# Changing a minibinder against Cellvibrio PasA

The target is the PasA protein from an unclassified Cellvibrio.

Target sequence: MSISHLSLVNQKLAYASALVALLNTSNYAPESGSRLQQQALGDAAVFHMATALHFYLRELADHHHIKNLSAIHSIQDLAAVLQQADRASSESSELLSLVQAKDTWLNQLTLYYNQLSRSPEKPKEKKAFVHENLIELVELTDAEELPSLHLTPELLTEWLDSFRALIIRQRETSAEY

Starting binder: NNEEEYKIFEEVLAASQRDFERYQREIREFEDDDDDDDDDDEEEQEVKEQYKPAKVIFKSLMKVAKEIKNQ

In silico complex, binder last:
Amino acid sequence: MSISHLSLVNQKLAYASALVALLNTSNYAPESGSRLQQQALGDAAVFHMATALHFYLRELADHHHIKNLSAIHSIQDLAAVLQQADRASSESSELLSLVQAKDTWLNQLTLYYNQLSRSPEKPKEKKAFVHENLIELVELTDAEELPSLHLTPELLTEWLDSFRALIIRQRETSAEY
Amino acid sequence: NNEEEYKIFEEVLAASQRDFERYQREIREFEDDDDDDDDDDEEEQEVKEQYKPAKVIFKSLMKVAKEIKNQ
Repeated sequence: MSISHLSLVNQKLAYASALVALLNTSNYAPESGSRLQQQALGDAAVFHMATALHFYLRELADHHHIKNLSAIHSIQDLAAVLQQADRASSESSELLSLVQAKDTWLNQLTLYYNQLSRSPEKPKEKKAFVHENLIELVELTDAEELPSLHLTPELLTEWLDSFRALIIRQRETSAEY
Repeated sequence: NNEEEYKIFEEVLAASQRDFERYQREIREFEDDDDDDDDDDEEEQEVKEQYKPAKVIFKSLMKVAKEIKNQ
């Protein structure tokens, strides 16, 4: 018997919780830890919450007997797949509403997750084809900078608690069938 | 205490490594098309949305691990 998506969701949320707990310990706390360590641990917590969401979408699809789970990567994918299969899902509709509404925990989590591939890996900016004058390129103009979310242990805790509360509520509704 | 915190860190590092390797395998299974003259490999072409952040997270945590060992 393979590991269920429910168990994978719980596991990823547990990893996110452990990461937030580390951010609150003396060695990794914002006032004591290095900036690299704080950012890496916070980003990892976001990644695990996003991964938990990924598995939760598959958990919901399983409840509707959807076979092609590999096609489901986003909330929008789940909604489309369920509509194509003529399945009604209040859970999917709530997720879609949350991710699309401004300033919800899910919208904020998703926005931060989407920038992960840009922020910590992009060392300033490494453009393709650039081979000379690398050092002269100082393109840090902050005039139009999109204000980034400030990732704090308190914000991460809020996202984690909200996610767990949503999952508990939606699982209770699904279990009635 | 430092040993308990380090054990927790090692566990999450191992988890991020497993996630990176899993997405890497999924990409290889995905890439069964023989269209491989994509030299113009742009960043959005760099595979799946989840592989890229999984790689970033794993490398960032590896960097933290190196800092701890260099103390």

Nothing here is measured in a lab; all structures and outcomes are computed predictions.

## Proline in place of Asn2, isoleucine in place of Glu5

Versus the starting design, this mutant is predicted to bind much more weakly. Near the binder's N-terminus, Asn2 hydrogen-bonds to target Asn27, while Glu5 bonds to target Thr25 and Asn27 and rests against Leu22. Neither new side chain can make those bonds, which may explain why the mutant has no reliable placement.

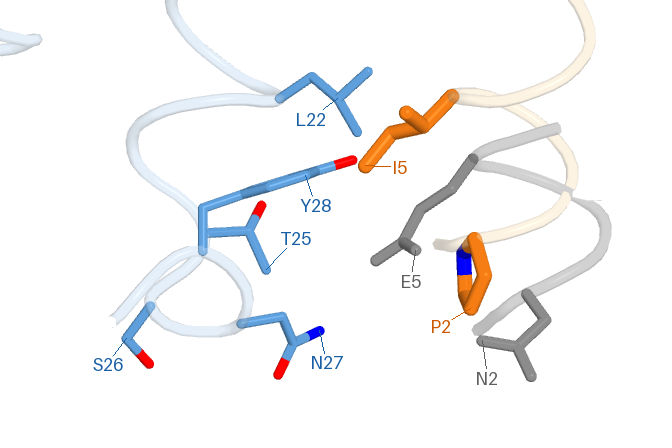
Pro2 and Ile5 near target Leu22, Thr25 and Asn27, with old side chains gray, new ones orange and target residues blue. These views use one predicted model apiece and draw its polar contacts as dashes; a bond that most other predictions lack is treated as absent in the text.

## Aspartate in place of Glu5, arginine in place of Glu67

Once these changes are in the sequence, affinity is expected to be lower. Aspartate shortens the binder's reach toward target Thr25 and Asn27, while arginine reverses a second-helix charge beside target Leu36. The modelled complex is too uncertain to show which matters.

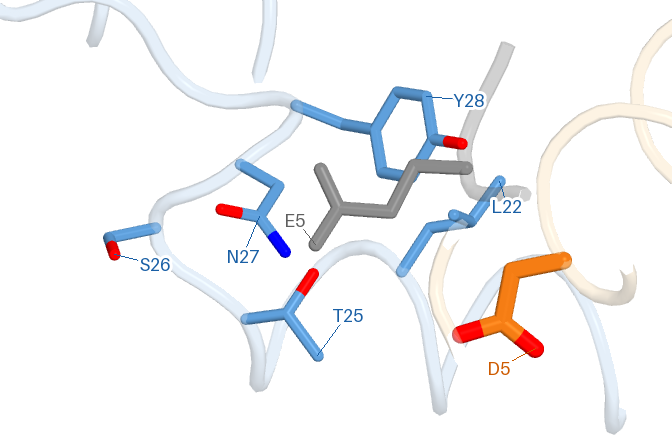
Asp5 near target Leu22, Thr25 and Asn27.

## Phenylalanine in place of Lys63, leucine in place of Glu67

With this pair introduced, the binder becomes much weaker in the prediction. Both original residues lean on target Leu36, so hydrophobic replacements look reasonable, yet no dependable complex emerges. The old contacts don't explain the loss.

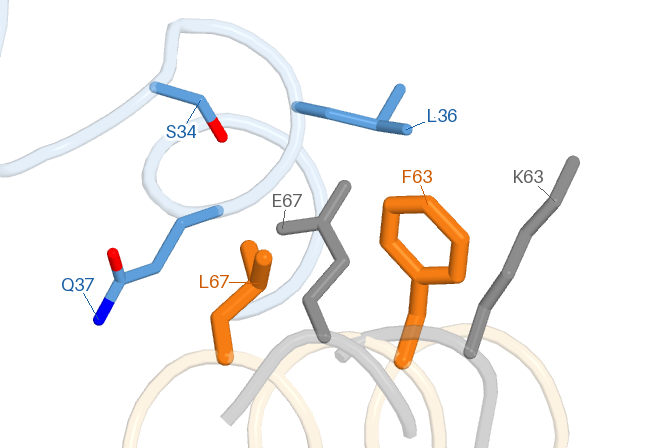
Phe63 and Leu67 near target Leu36 and Gln37.

## Leucine in place of Val12, valine in place of Ile57

In a word, the prediction is better, and by a lot. In the first helix, Val12 packs only on target Leu19, whereas the longer leucine also reaches Tyr15 and Ala18. In the second, valine keeps isoleucine's contacts with target Asp43, Ala44 and Phe47. A closer fit at either site could outweigh binder Glu5 losing its bond to target Thr25. Both changes are carried forward.

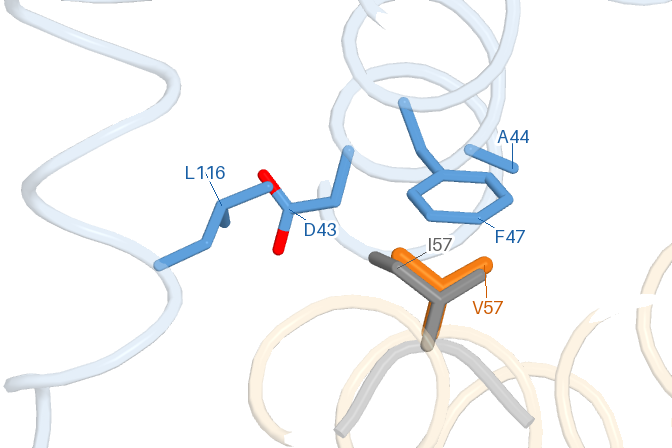
Val57 near target Asp43, Ala44 and Phe47.

## Threonine in place of Asn2, methionine in place of Ala15

Versus the best design so far, this mutant is predicted to be far weaker, with no clear binding position. Threonine may miss the bond to target Asn27, or methionine may crowd target Tyr15, where the small alanine sits.

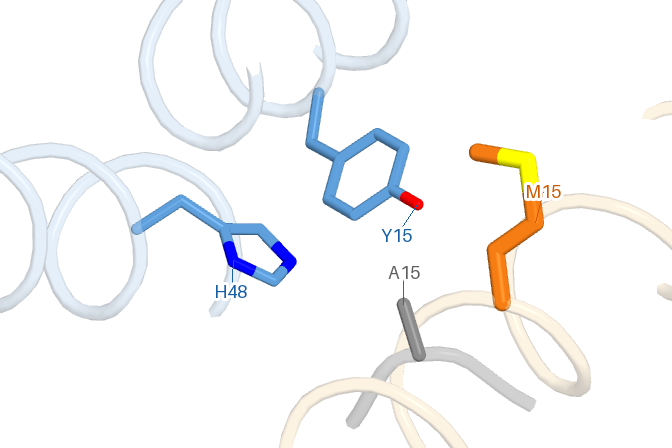
Met15 near target Tyr15 and His48.

## Leucine in place of Ala54, glutamine in place of Glu67

Once these are in, predicted affinity drops sharply and the placement becomes uncertain. Binder Glu67 now only grazes target Leu36 and Gln37, but Ala54 lies against target Phe47. I suspect leucine is too bulky there, though this pair can't establish that.

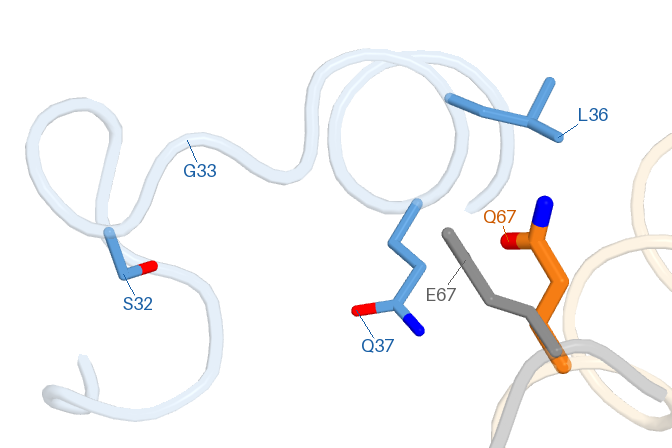
Gln67 near target Leu36 and Gln37.

## Glutamine in place of Asn1, leucine in place of Glu5

These changes make a much weaker binder in the model, with no settled complex. Asn1 has no lasting target contact, so the likelier cause is leucine, which cannot replace Glu5's hydrogen bond to target Asn27.

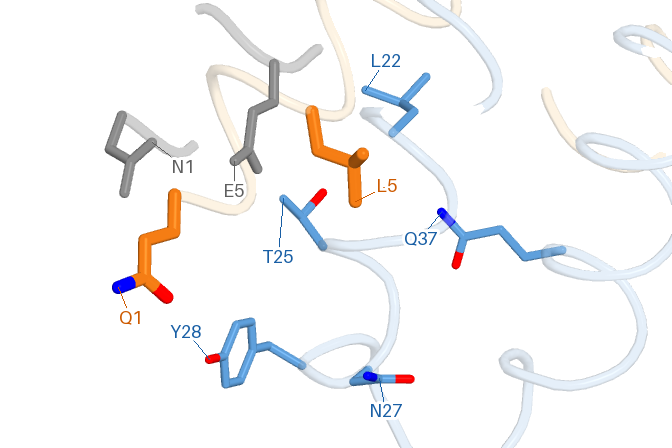
Gln1 and Leu5 near target Leu22, Thr25 and Asn27.

## Threonine in place of Val57, aspartate in place of Glu67

My summary of this prediction is much worse. Aspartate shortens an already marginal side chain. Threonine is about valine's size but brings a hydroxyl to the spot against target Asp43, Ala44 and Phe47. Burying it could be costly, although no trustworthy structure confirms this.

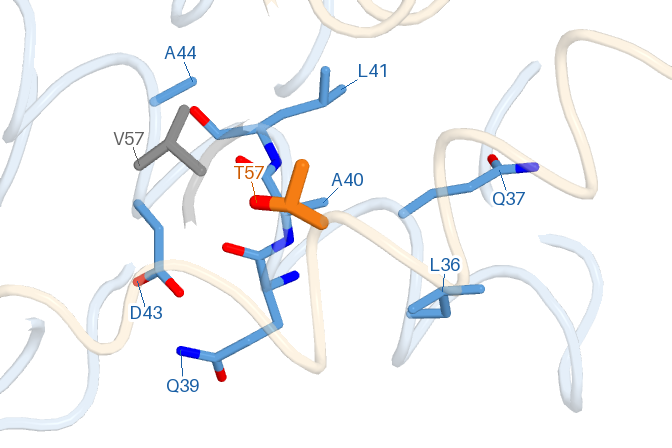
Thr57, laid onto the earlier design's pose, near target Ala40, Asp43 and Ala44.

## Aspartate in place of Glu5, arginine in place of Glu67, with Leu12 and Val57

Versus the best design so far, this mutant is predicted to bind about equally well. Asp5 keeps target Leu22 and the Asn27 bond, trading Thr25 for Tyr28, which binder Phe9 now also touches. Arg67 packs on target Leu36. The same pair hurt the starting design, so its effect depends on the surrounding sequence. It is not kept.

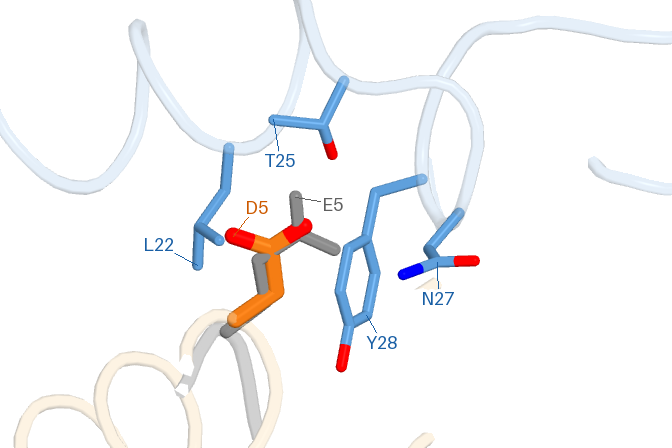
Asp5 near target Leu22, Asn27 and Tyr28.

## Phenylalanine in place of Glu42, glutamate in place of Gln50

With both in the sequence, expected affinity is far lower, and no convincing complex forms. Binder Glu42 merely brushes target His73, while Gln50 hydrogen-bonds to target His54 and Tyr113. Exchanging its amide for a negative charge may upset those bonds, but phenylalanine could contribute too.

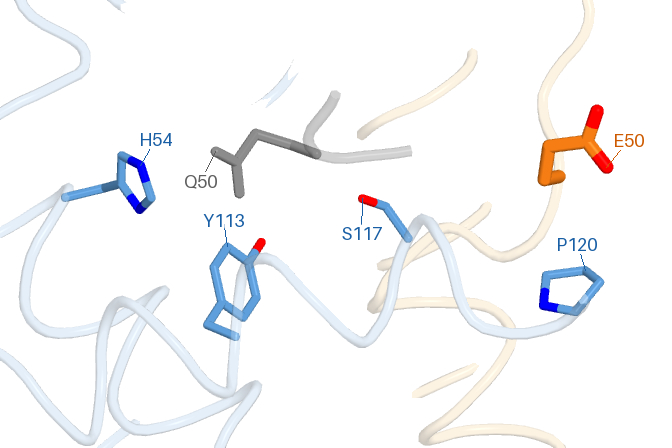
Glu50, laid onto the earlier design's pose, near target His54 and Tyr113.

## Arginine in place of Pro53, arginine in place of Val56

Once the arginines are introduced, the binder is predicted to become tighter. Arg53 keeps proline's packing on target Phe47, Tyr113 and Ser117, adds Leu116, and bonds to the Tyr113 backbone. Val56 hardly reaches target Leu116, but Arg56 packs on it and bonds to the backbone of Leu116 and Arg118. Binder Glu49 also gains a bond to target Ser117.

A target helix ends here, and such ends expose carbonyl oxygens that suit arginine's long, positively charged donor group. Both changes are carried forward.

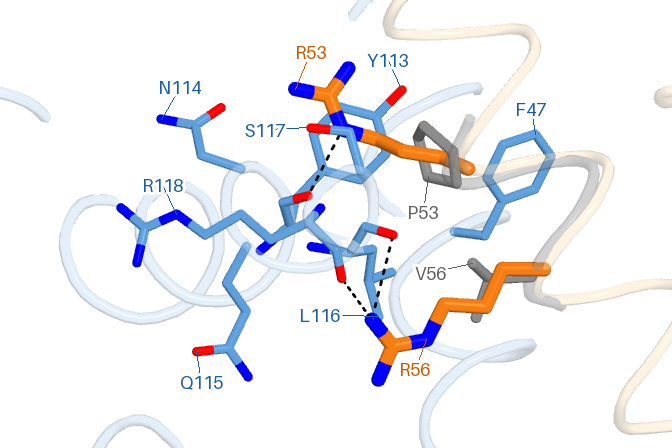
Arg53 and Arg56 near target Phe47, Tyr113, Leu116, Ser117 and Arg118.

## Isoleucine in place of Ala15, arginine in place of Lys63

In a word, the prediction is neutral. Ile15 still packs on target Tyr15, so some extra bulk fits, and Arg63 reaches target Leu36, which lysine no longer does. Binder Arg18 loses its bond to target Tyr15 and Asp19 its salt bridge to target Lys12, while Arg22's like-charge approach to that lysine disappears. These effects may cancel, and neither change is kept.

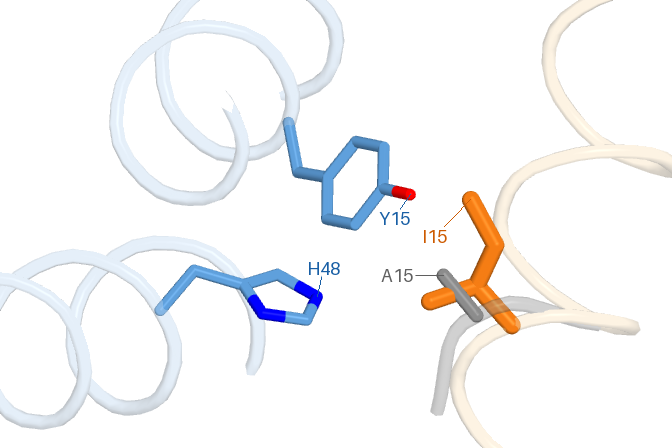
Ile15 near target Tyr15 and His48.

## Leucine in place of Glu49, valine in place of Leu61

Against the best design so far, this mutant is expected to bind far more weakly and has no reliable placement. Leucine cannot make Glu49's bond to target Ser117, and valine may fall short of target Ala40 and Ala44, which Leu61 covers. Either could be responsible.

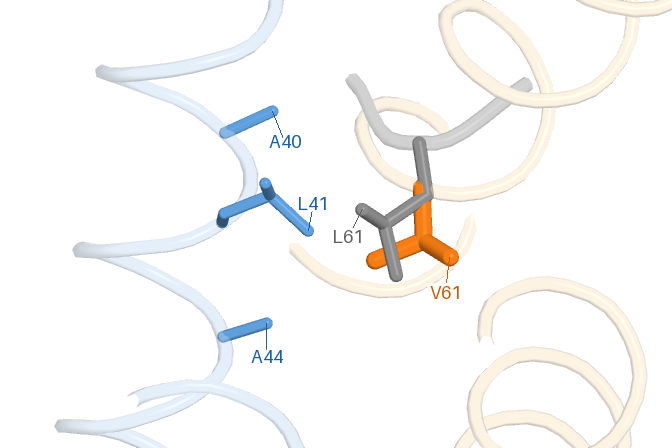
Val61 near target Ala40, Leu41 and Ala44.

## Isoleucine in place of Leu12, arginine in place of Lys59

With these in place, predicted affinity is about unchanged. Isoleucine covers the same target Tyr15, Ala18 and Leu19, and neither residue at 59 holds a target contact. Binder Ser16 gains a bond to target His48, Arg18 loses its bond to target Tyr15, and Arg22 no longer crowds target Lys12. The pair is left behind.

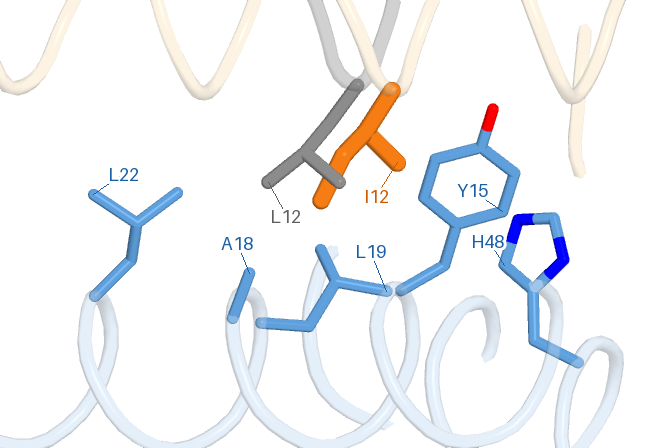
Ile12 near target Tyr15, Ala18 and Leu19.

## Isoleucine in place of Ala15, leucine in place of Ala54

Here the binder becomes much weaker in the prediction, with no credible complex. Ile15 was tolerated against target Tyr15 earlier, whereas both mutants containing Leu54 fare badly. That points to limited room against target Phe47.

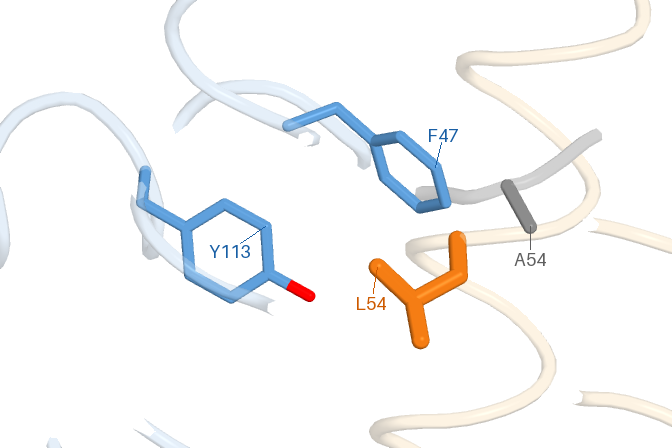
Leu54 near target Phe47 and Tyr113.

## Glutamine in place of Leu12, aspartate in place of Glu67

I'd sum up this prediction as neutral, so neither change stays. Gln12 keeps target Tyr15 and Leu19 but loses Ala18, and binder Leu61 slips off target Ala44. Position 12 evidently tolerates a polar side chain of similar length. Asp67 just brushes target Leu36, and its acceptability here casts more suspicion on Thr57 in the earlier pair.

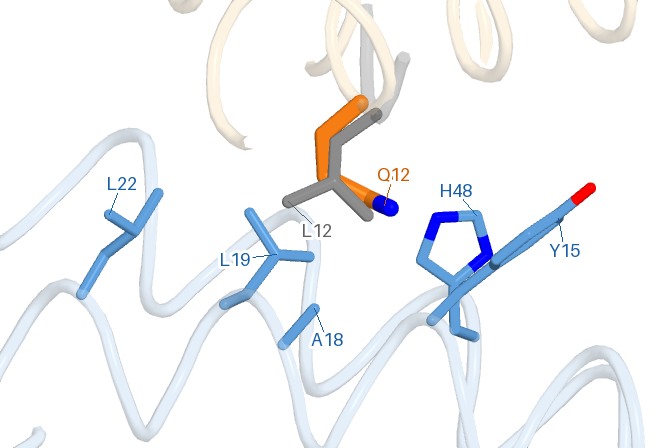
Gln12 near target Tyr15, Ala18 and Leu19.

## Isoleucine in place of Leu12, methionine in place of Arg53

Versus the best design so far, this mutant is predicted to be far weaker. Met53 packs on the same four target residues as arginine but cannot bond to the Tyr113 backbone. Binder Glu49 and Lys52 also lose target Ser117, and Arg56 loses its bond to target Arg118. Ile12 gives up target Tyr15, while binder Phe9 gains target Leu22. Since Ile12 was tolerated before, the disrupted network around Arg53 is the likelier cause.

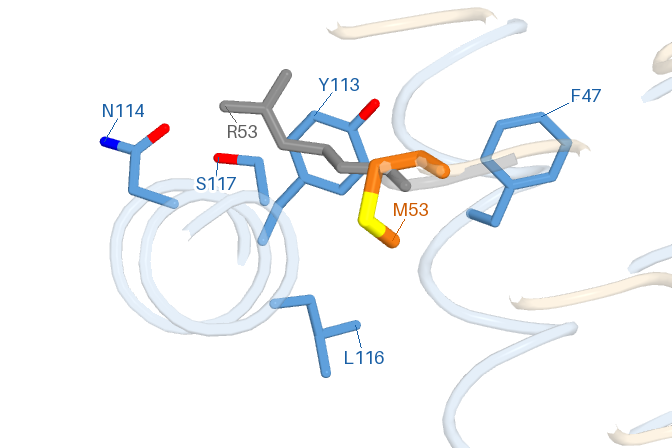
Met53 near target Phe47, Tyr113, Leu116 and Ser117.

## Arginine in place of Gln50, threonine in place of Arg56

Once these are in, affinity is expected to stay about the same. Gln50 has only glancing contacts by now, whereas Arg50 bonds to target His54, Tyr113 and the His73 backbone. Thr56 keeps the backbone bond to target Leu116 but loses the packing there and the Arg118 bond. Gain and loss may balance, and the pair is not adopted.

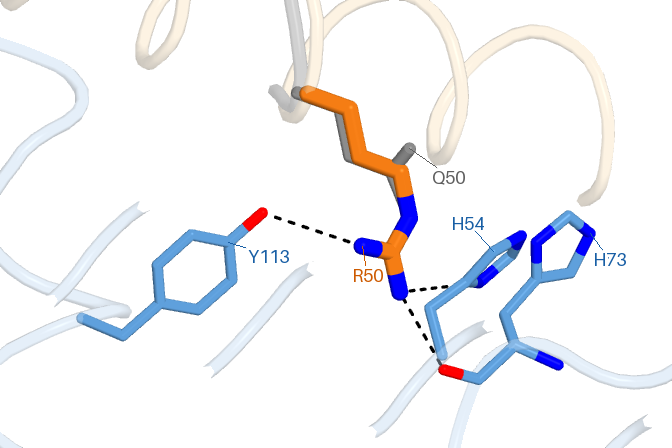
Arg50 near target His54, His73 and Tyr113.

## What the predictions favor

The best design overall carries Leu12, Arg53, Arg56 and Val57, and is predicted to bind far better than the start.

Final binder: NNEEEYKIFEELLAASQRDFERYQREIREFEDDDDDDDDDDEEEQEVKEQYKRAKRVFKSLMKVAKEIKNQ

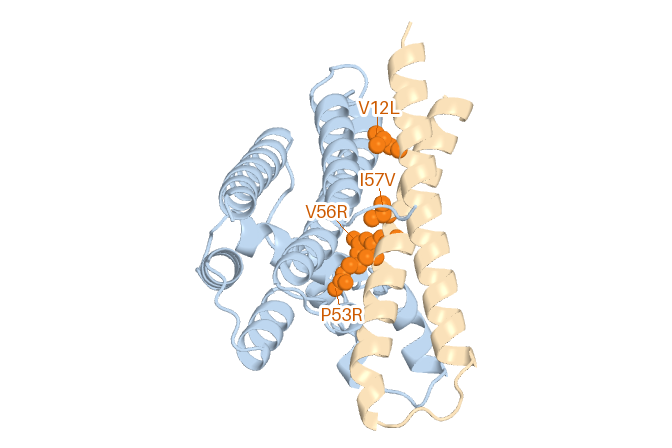
The final complex, target pale blue and binder pale orange, with side chains that differ from the start as orange spheres.

On the binder's first helix, the predictions favor a medium-sized side chain at 12, such as leucine, against target Tyr15 and Leu19. Position 5 appears to want a hydrogen-bonding partner for target Asn27, and both mutants with hydrophobic residues there fare badly.

On the second helix, they favor small Ala54 and nonpolar Val57 against target Phe47, with Leu61 over target Ala40 and Ala44. Arginine at 53 suits the backbone at target Tyr113, supported by Glu49 and Arg56 bonding around target Leu116 to Arg118. Position 56 can be shorter, at least alongside Arg50.

The likely things to avoid are bulk at 54, a polar group at 57, and replacing hydrogen-bonding side chains at 5, 49 or 53 with hydrophobic ones. Every change was tried in a pair, so these individual preferences remain inferences.